Student: One leucine on the target has three aromatic rings from the binder gathered around it. It belongs to an archaeal ArnR1-like winged helix-turn-helix domain-containing protein.

The target sequence is: MIFVRARGEDGNESGTSKDEPIRRRSSLEIAADMLEAARKGARKTSIMYRANLSHALLQSYLGVLVGEELLNRSGEPERFHLSEKGSKLLRHLQELKRLERAYNRKLELINELLPPNR

The starting minibinder, 66 residues long, is: PPPRPRASIFFVLFLKFLIAQVDDPEMAEYYFEEFMSAVESTPFDDDDEEERRRVRRYLRLFRLVQ

In silico complex, binder last:
Amino acid sequence: MIFVRARGEDGNESGTSKDEPIRRRSSLEIAADMLEAARKGARKTSIMYRANLSHALLQSYLGVLVGEELLNRSGEPERFHLSEKGSKLLRHLQELKRLERAYNRKLELINELLPPNR
Amino acid sequence: PPPRPRASIFFVLFLKFLIAQVDDPEMAEYYFEEFMSAVESTPFDDDDEEERRRVRRYLRLFRLVQ
């Protein structure tokens, strides 16, 4: 699908500037929030609420996470649980977020040494 | 109003790359190449700066992970 929506799939893009007041989450952050919400088992609506998703976004991301076996469904009523792969991925996503923040901090420091405007 | 978006091809391919990188470096290479192919074959409008920024971010993330 070439069609990409700013709000949904990566509507929470992390900004590279510390001065931005509100940020939309990237798709990776959305996935991490959903995996986190499911750490102890969660119903679909709990994931939607805790990850702050519309129903359409929930269905799209949940389809990917279940299809990649990062979440497992079980039980009645249906609950979603992290798989072993899902737990590993969540840790990697958290580490990636830390690396990206550190990178952005270095850029901000460089920009302060090189004043932005004339 | 614009239609509700689905997960983009870039997100799906990057996620598959991350998953494979842990257990299967040959598949990780395959998903990276598929990502790059999708970038090359995606026609961005001249005014689609947000999409270009999104792709640049994925390219940066590939470098940070490796």
């Amino acid at each position: 699908m070439i069609f990409v929506r700013a709000r949904g799939e990566d509507g929470n893009e992390s900004g590279t500037s510390k001065d931005e007041p509100i940020r939309r989450r990237s798709s990776l952050e959305i996935a991490a929030d959903m995996l986190e919400a499911a750490r102890k088992g969660a119903r679909k609506t709990s994931i939607m609420y805790r990850a702050n998703l519309s129903h359409a976004l929930l269905q799209s991301y949940l389809g990917v996470l279940v299809g990649e076996e990062l979440l497992n469904r079980s039980g009645e009523p249906e609950r979603f649980h992290l798989s072993e792969k899902g737990s590993k991925l969540l840790r990697h996503l958290q580490e990636l977020k830390r690396l990206e923040r550190a990178y952005n901090r270095k850029l901000e420091l460089i920009n302060e040494l090189l004043p932005p405007n004339r | 109003p614009p239609p509700r978006p689905r997960a983009s091809i870039f997100f799906v391919l990057f996620l598959k790359f991350l998953i494979a990188q842990v257990d299967d470096p040959e598949m990780a290479e395959y998903y990276f190449e598929e990502f790059m192919s999708a970038v090359e074959s995606t026609p961005f409008d001249d005014d689609d700066e947000e999409e270009r920024r999104r792709v640049r971010r994925y390219l940066r993330l590939f470098r940070l992970v490796q």

How do they meet?

Tutor: Every structure and binding outcome here is predicted rather than measured. That leucine is the target's Leu28, and the rings are the binder's Phe11, Phe14 and Tyr58. Binder helix 1 covers a nonpolar patch around target Leu28 and Leu89, while helix 3 lies against target Leu96 and Glu100.

Student: Is mutating the binder's Ile19 to Arg, Glu51 to Arg and Arg54 to Lys a gain in affinity?

Tutor: No, predicted affinity falls sharply, and no reliable pose emerges. Ile19 in helix 1 rests against target Glu68, Leu70 and Lys85, where a positive charge may be unwelcome. The two helix 3 positions have no steady contacts but could share the blame.

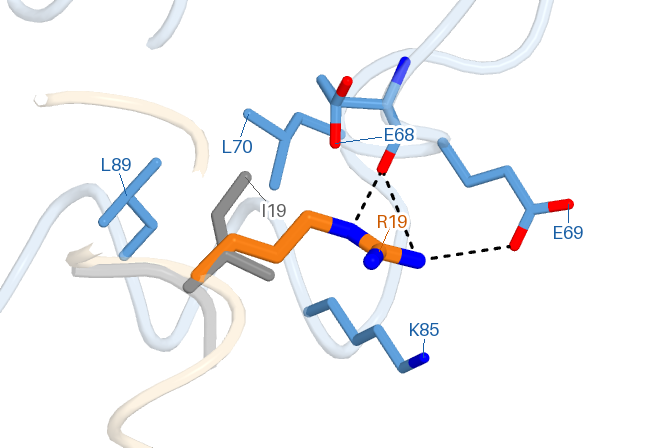
Ile19 to Arg near target Glu68, Leu70 and Lys85, with the old side chain gray, the new one orange and target residues blue. Throughout, dashed lines are the polar contacts of just the one model drawn; the text follows the consensus of the predictions, so the two can differ.

Student: Could Phe11 to Tyr, Thr42 to Ala, Glu51 to Gly and Leu64 to Pro give a tighter hold?

Tutor: No, the modelled hold is far looser, with no dependable placement. Phe11 nestles among target Ser27, Leu28, Ala31 and Tyr61, where a hydroxyl may fit poorly. Leu64 touches target Glu100, while Glu51 and loop residue Thr42 have no steady partner. Proline and glycine could also destabilize helix 3.

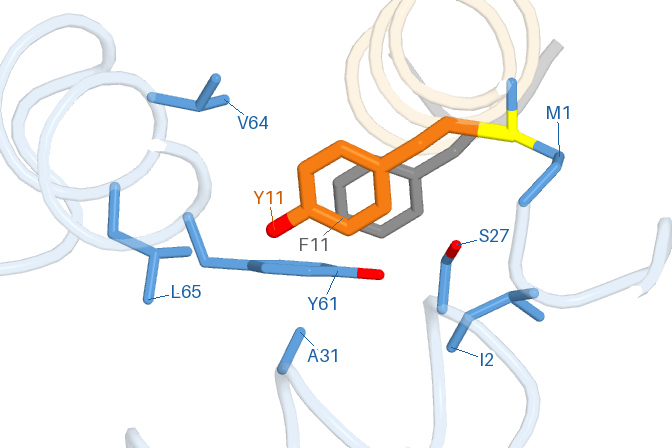
Phe11 to Tyr among target Ser27, Ala31 and Tyr61.

Student: Good or bad for binding: Gln21 to Leu, Arg54 to Glu and Arg57 to His?

Tutor: Good, by prediction, and this becomes the current lead. In helix 3, Glu54 gains a hydrogen bond to target Ser27. His57 hydrogen-bonds to target Glu100, replacing arginine's salt bridge there and giving up its bond to target Ser26. Leu21 in helix 1 finds no steady partner. The pose shifts too, bringing Phe11 against target Val64, so no single mutation earns the credit.

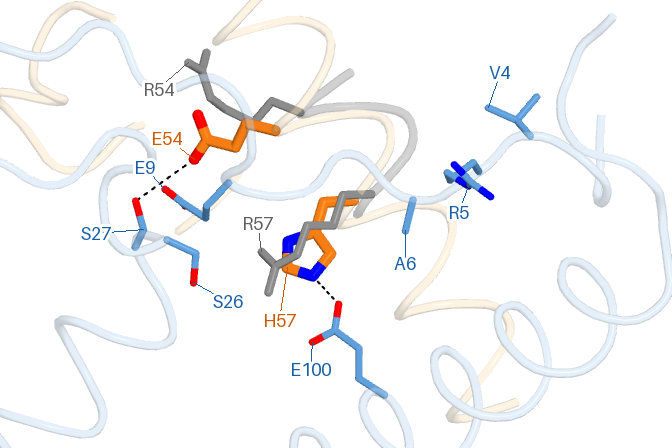
Arg57 to His and Arg54 to Glu, with target Ser26, Ser27 and Glu100.

Student: True or false: with Lys16 to Arg and Pro43 to Asp, it binds less tightly than the current lead.

Tutor: False; it is predicted to bind more tightly, and both mutations carry forward. Arg16 in helix 1 keeps lysine's salt bridge with target Glu68, and loop position 43 still has no steady contact. The contacts don't explain the gain.

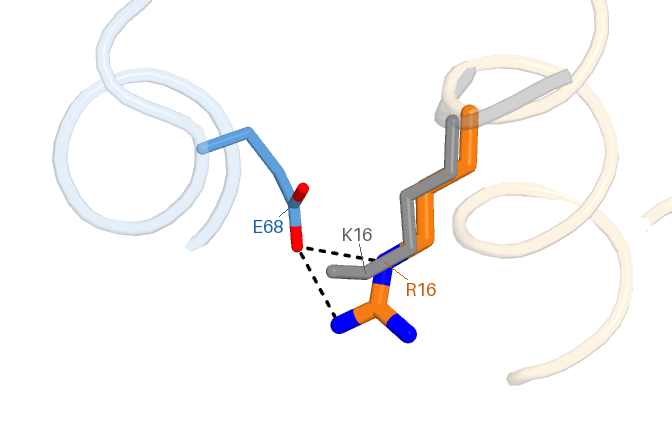
Lys16 to Arg beside target Glu68.

Student: Is a variant with Leu18 to Val, Glu50 to Lys, Glu54 to Ile and Leu64 to Ile the better binder?

Tutor: No, it is predicted far worse and cannot be placed confidently. In the current lead, Leu18 in helix 1 meets target Leu89, and Leu64 meets target Glu100 and Tyr103. Both glutamates lie near target Arg5. Losing their charge may hurt, as may adding beta-branched residues, which favor helices less.

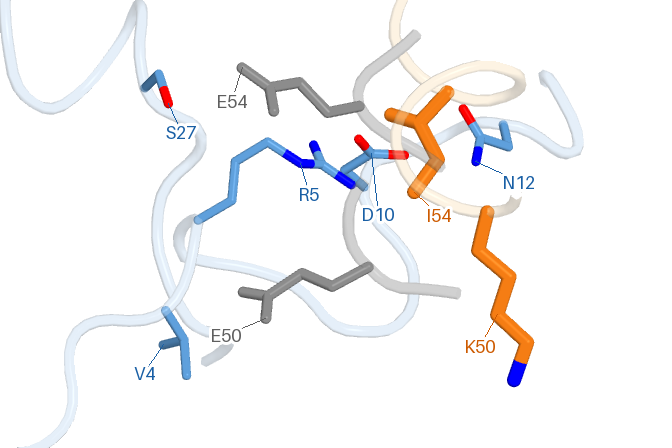
Glu54 to Ile and Glu50 to Lys, overlaid on the earlier pose near target Arg5 and Ser27.

Student: Do Leu18 to His, Glu50 to Leu, Arg53 to Gln and His57 to Lys raise affinity?

Tutor: No, computed affinity drops steeply. The pose shifts, and His18 leaves target Leu89 to hydrogen-bond with target His92. Along helix 3, positions 50 and 53 lose touch with target Arg5, and Lys57 drops the bond to target Glu100. The new polar contact apparently cannot repay these losses.

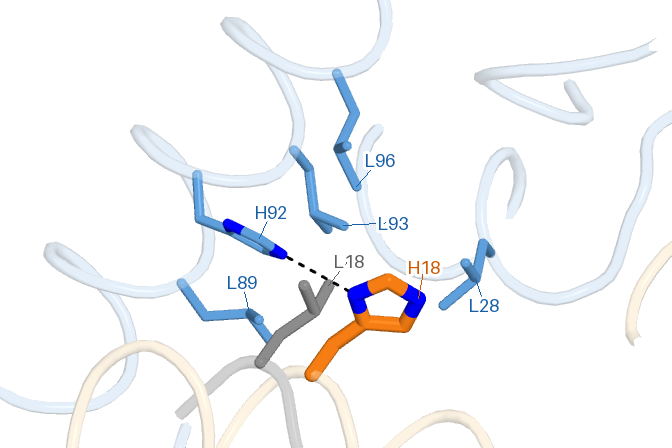
Leu18 to His near target Leu89 and His92.

Student: Could Phe14 to Arg with Leu64 to His tighten the hold?

Tutor: No, a much looser hold is expected, without a trustworthy pose. Phe14 in helix 1 covers target Leu28 and Leu96, probably a poor home for a charge. Replacing Leu64 beside target Glu100 and Tyr103 may add to the cost.

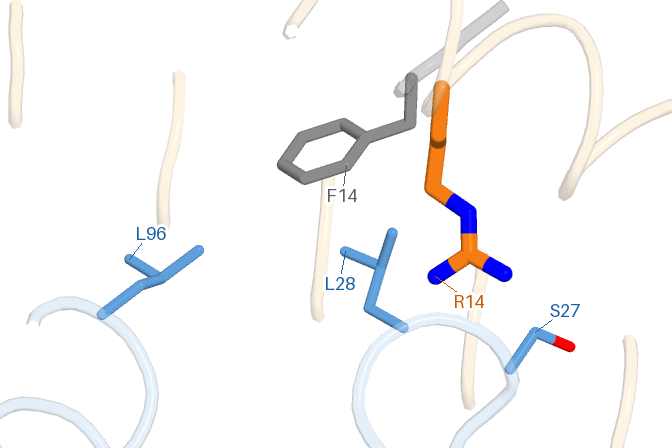
Phe14 to Arg beside target Leu28 and Leu96.

Student: Are Leu18 to Ile, Arg53 to Lys and Leu61 to Lys good or bad for binding?

Tutor: Very bad, in the prediction. Ile18 still reaches target Leu89, and position 53 has little contact to lose. Leu61 in helix 3 sits on target Leu96; lysine there adds a salt bridge to target Glu100, but His57's bond to that glutamate disappears. Bringing a charge against target Leu28 and Leu96 may outweigh the bridge.

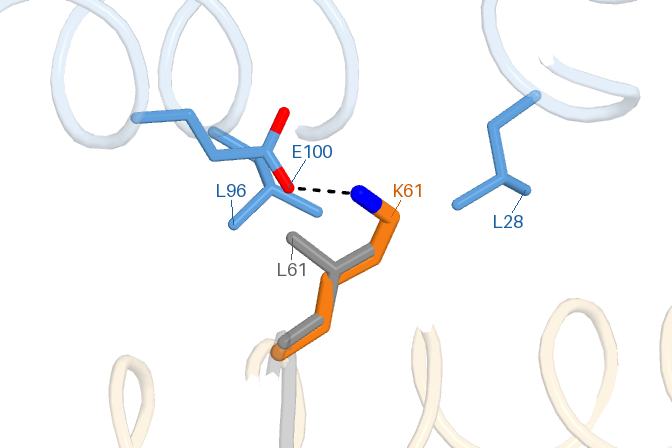
Leu61 to Lys with target Leu28, Leu96 and Glu100.

Student: True or false: Ile19 to Val, Val22 to Asp, Glu51 to Leu and Val65 to Leu weaken binding.

Tutor: False; modelled binding tightens, making this the current lead. In helix 1, Val19 trades target Leu70 for Leu89, and Asp22 turns a glancing touch on target His92 into a hydrogen bond. In helix 3, the longer Leu65 settles onto target Leu96, which valine only grazes. Leu51 has no steady partner. Several small improvements in fit may be adding up.

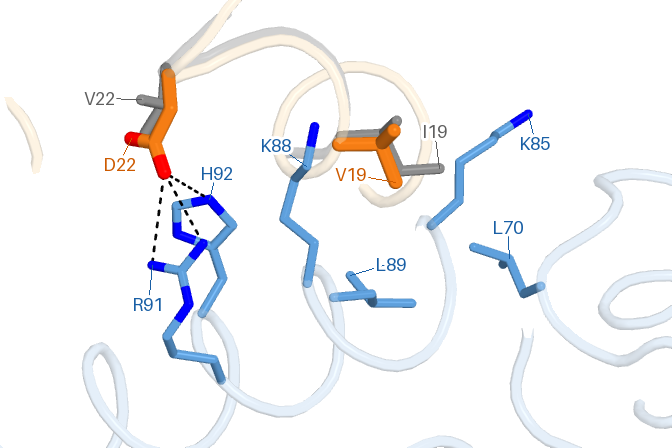
Ile19 to Val and Val22 to Asp, with target Lys85, Leu89 and His92.

Student: Do Pro2 to Ser and Glu33 to Arg make a better binder?

Tutor: No, it is predicted comparable, so neither is kept. Ser2 in the opening loop merely brushes target Arg24, and position 33 in helix 2 stays unengaged. The binder's Arg6 comes off target Ser60 at no evident cost.

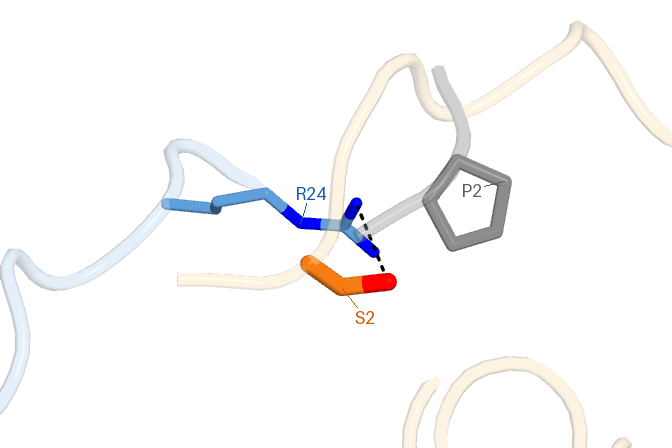
Pro2 to Ser near target Arg24, with the old binder overlaid on the new pose.

Student: Is there an affinity gain from Arg4 to Pro, Ala38 to Leu and Arg52 to Gln?

Tutor: No, predicted affinity is essentially unchanged, and the current lead stays. Pro4 removes a positive loop charge near target Arg24, but that repulsion seems to matter little. Positions 38 and 52, in helices 2 and 3, make no lasting contact either way.

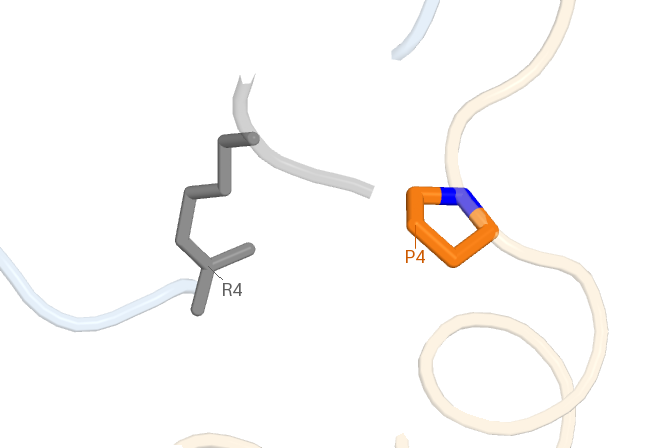
Arg4 to Pro, with the old binder overlaid on the new pose and no target residue near enough to draw.

Student: Could Ser8 to Thr and Tyr58 to Met strengthen the hold?

Tutor: No, the computed hold stays similar, and neither carries forward. Loop position 8 remains unengaged, while Met58 in helix 3 covers target Leu28 as tyrosine does, suggesting the ring is dispensable. The pose shifts, with Ala7 leaving target Ser60 and Tyr61, and Leu18 reaching target Leu93.

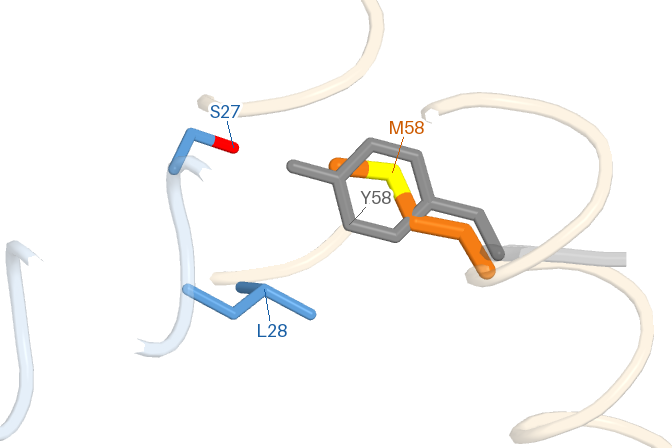
Tyr58 to Met beside target Ser27 and Leu28.

Student: Good or bad: Ala7 to Gln, Val19 to Gln and His57 to Trp?

Tutor: Bad, by a wide predicted margin. In the loop, Gln7 hydrogen-bonds to target Ser60 and Tyr61, where alanine offers a backbone bond and packing. However, Gln19 abandons target Lys85 and Leu89 for Leu70, and Trp57 swaps the bond to target Glu100 for contact with Ser26 and Leu28. The lost interactions may matter more than the new ones.

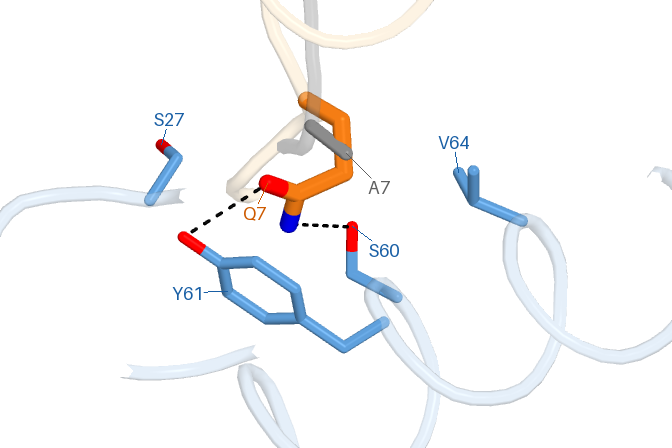
Ala7 to Gln with target Ser60, Tyr61 and Val64.

Student: True or false: Ala7 to Ile, Glu50 to Lys and Leu61 to His loosen binding.

Tutor: True, predicted binding is weaker. Ile7 adds contact with target Val64 but loses the backbone bond to target Ser60. Lys50 turns a salt bridge with target Arg24 into a meeting of like charges. His61 sets a polar ring against target Leu96, and His57 loses its bond to target Glu100. Any of these could contribute.

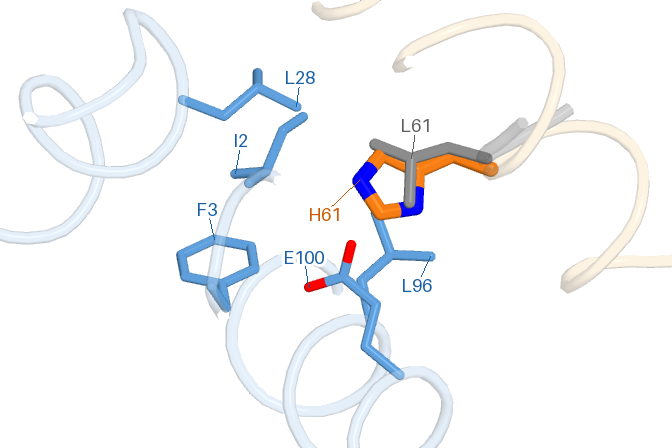
Leu61 to His near target Ile2, Leu96 and Glu100.

Student: Is Phe11 to Ala with Leu65 to Ile predicted to bind better?

Tutor: No, it is predicted far worse. Ile65 still touches target Leu96, but Ala11 only grazes target Ser27, giving up Leu28, Ala31, Tyr61 and Val64 as the pose shifts. The vacated pocket is the likelier cause.

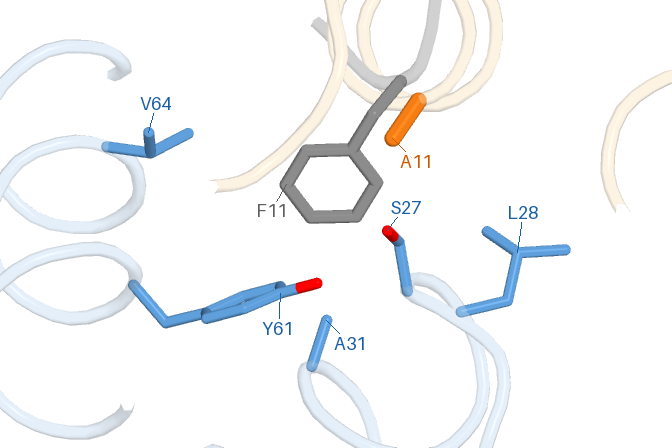
Phe11 to Ala among target Leu28, Ala31, Tyr61 and Val64.

Student: Do Arg4 to Gln, Pro5 to Lys, Leu15 to Phe and Leu61 to Phe improve affinity?

Tutor: No, expected affinity is much lower. In the loop, Gln4 removes the charge near target Arg24, and Lys5 gains a backbone bond to target Tyr61. Phe15 in helix 1 spreads beyond target Leu89 to Leu28, Ala31, Leu65 and Leu93. Phe61 adds target Leu28 and Glu100, while the binder's Leu64 loses that glutamate. Crowding is possible, but the contacts don't readily explain this round.

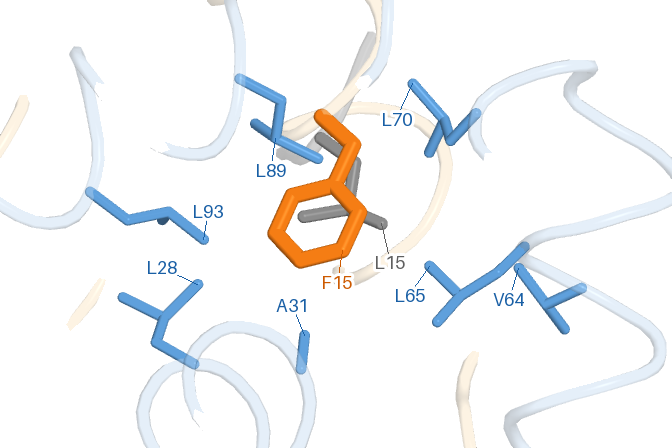
Leu15 to Phe among target Leu28, Leu65, Leu89 and Leu93.

Student: Could Phe11 to His and Arg53 to Trp give a firmer hold?

Tutor: No, the modelled hold is looser. His11 keeps target Ser27, Leu28 and Tyr61 but misses Ala31 and Val64. The smaller, more polar ring probably suits this pocket less well, and Trp53's new contacts with target Arg5 and Ser26 do not appear to compensate.

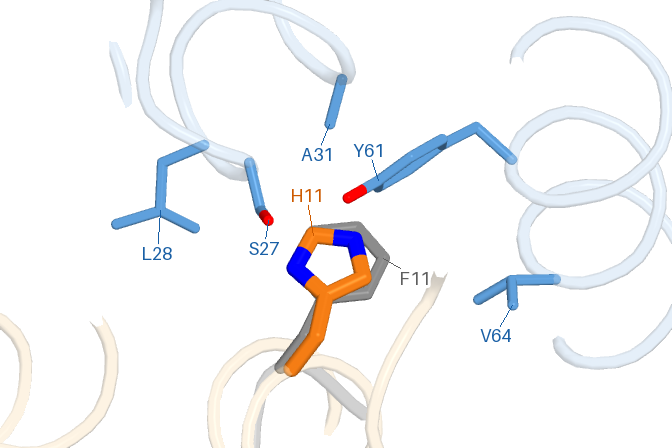
Phe11 to His among target Ser27, Leu28, Ala31, Tyr61 and Val64.

Student: Which design comes out best overall?

Tutor: The lead from round nine, predicted to bind far better than the start, with a confidently modelled interface. It carries Lys16 to Arg, Ile19 to Val, Gln21 to Leu, Val22 to Asp, Pro43 to Asp, Glu51 to Leu, Arg54 to Glu, Arg57 to His and Val65 to Leu.

Its sequence is: PPPRPRASIFFVLFLRFLVALDDDPEMAEYYFEEFMSAVESTDFDDDDEELRREVRHYLRLFRLLQ

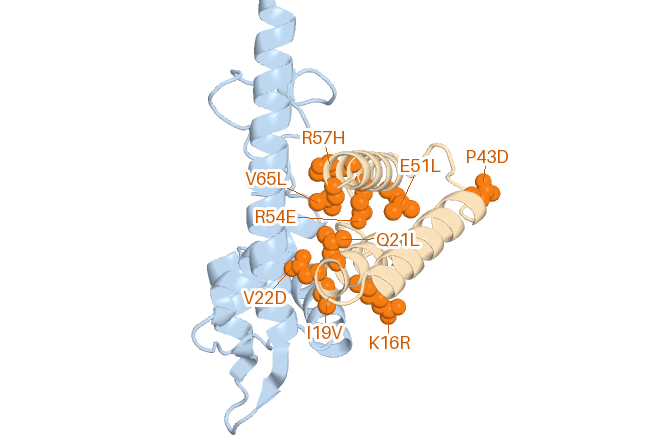
The whole final complex, with the target pale blue, the binder pale orange and side chains that differ from the start as orange spheres.

Student: What does this target want from a binder?

Tutor: Since the mutations come in groups, preferences at single positions are inferences. The predictions favor a nonpolar center: Phe11 in the pocket around target Ala31 and Tyr61, Phe14 across target Leu28 and Leu96, and Leu15, Leu18 and Val19 on target Leu89. From helix 3, they favor Leu61 and Leu65 on target Leu96, Leu64 by target Tyr103, and tyrosine or methionine at 58 on target Leu28.

Around that center, they favor matched polar partners: the binder's Arg16, Asp22, Glu50, Glu54 and His57 with the target's Glu68, His92, Arg24, Ser27 and Glu100, respectively. They disfavor designs that replace Phe11, put charged or polar side chains at binder positions 14, 18, 19 or 61, or enlarge 15 and 61 together. Extra contacts alone are no promise of tighter predicted binding.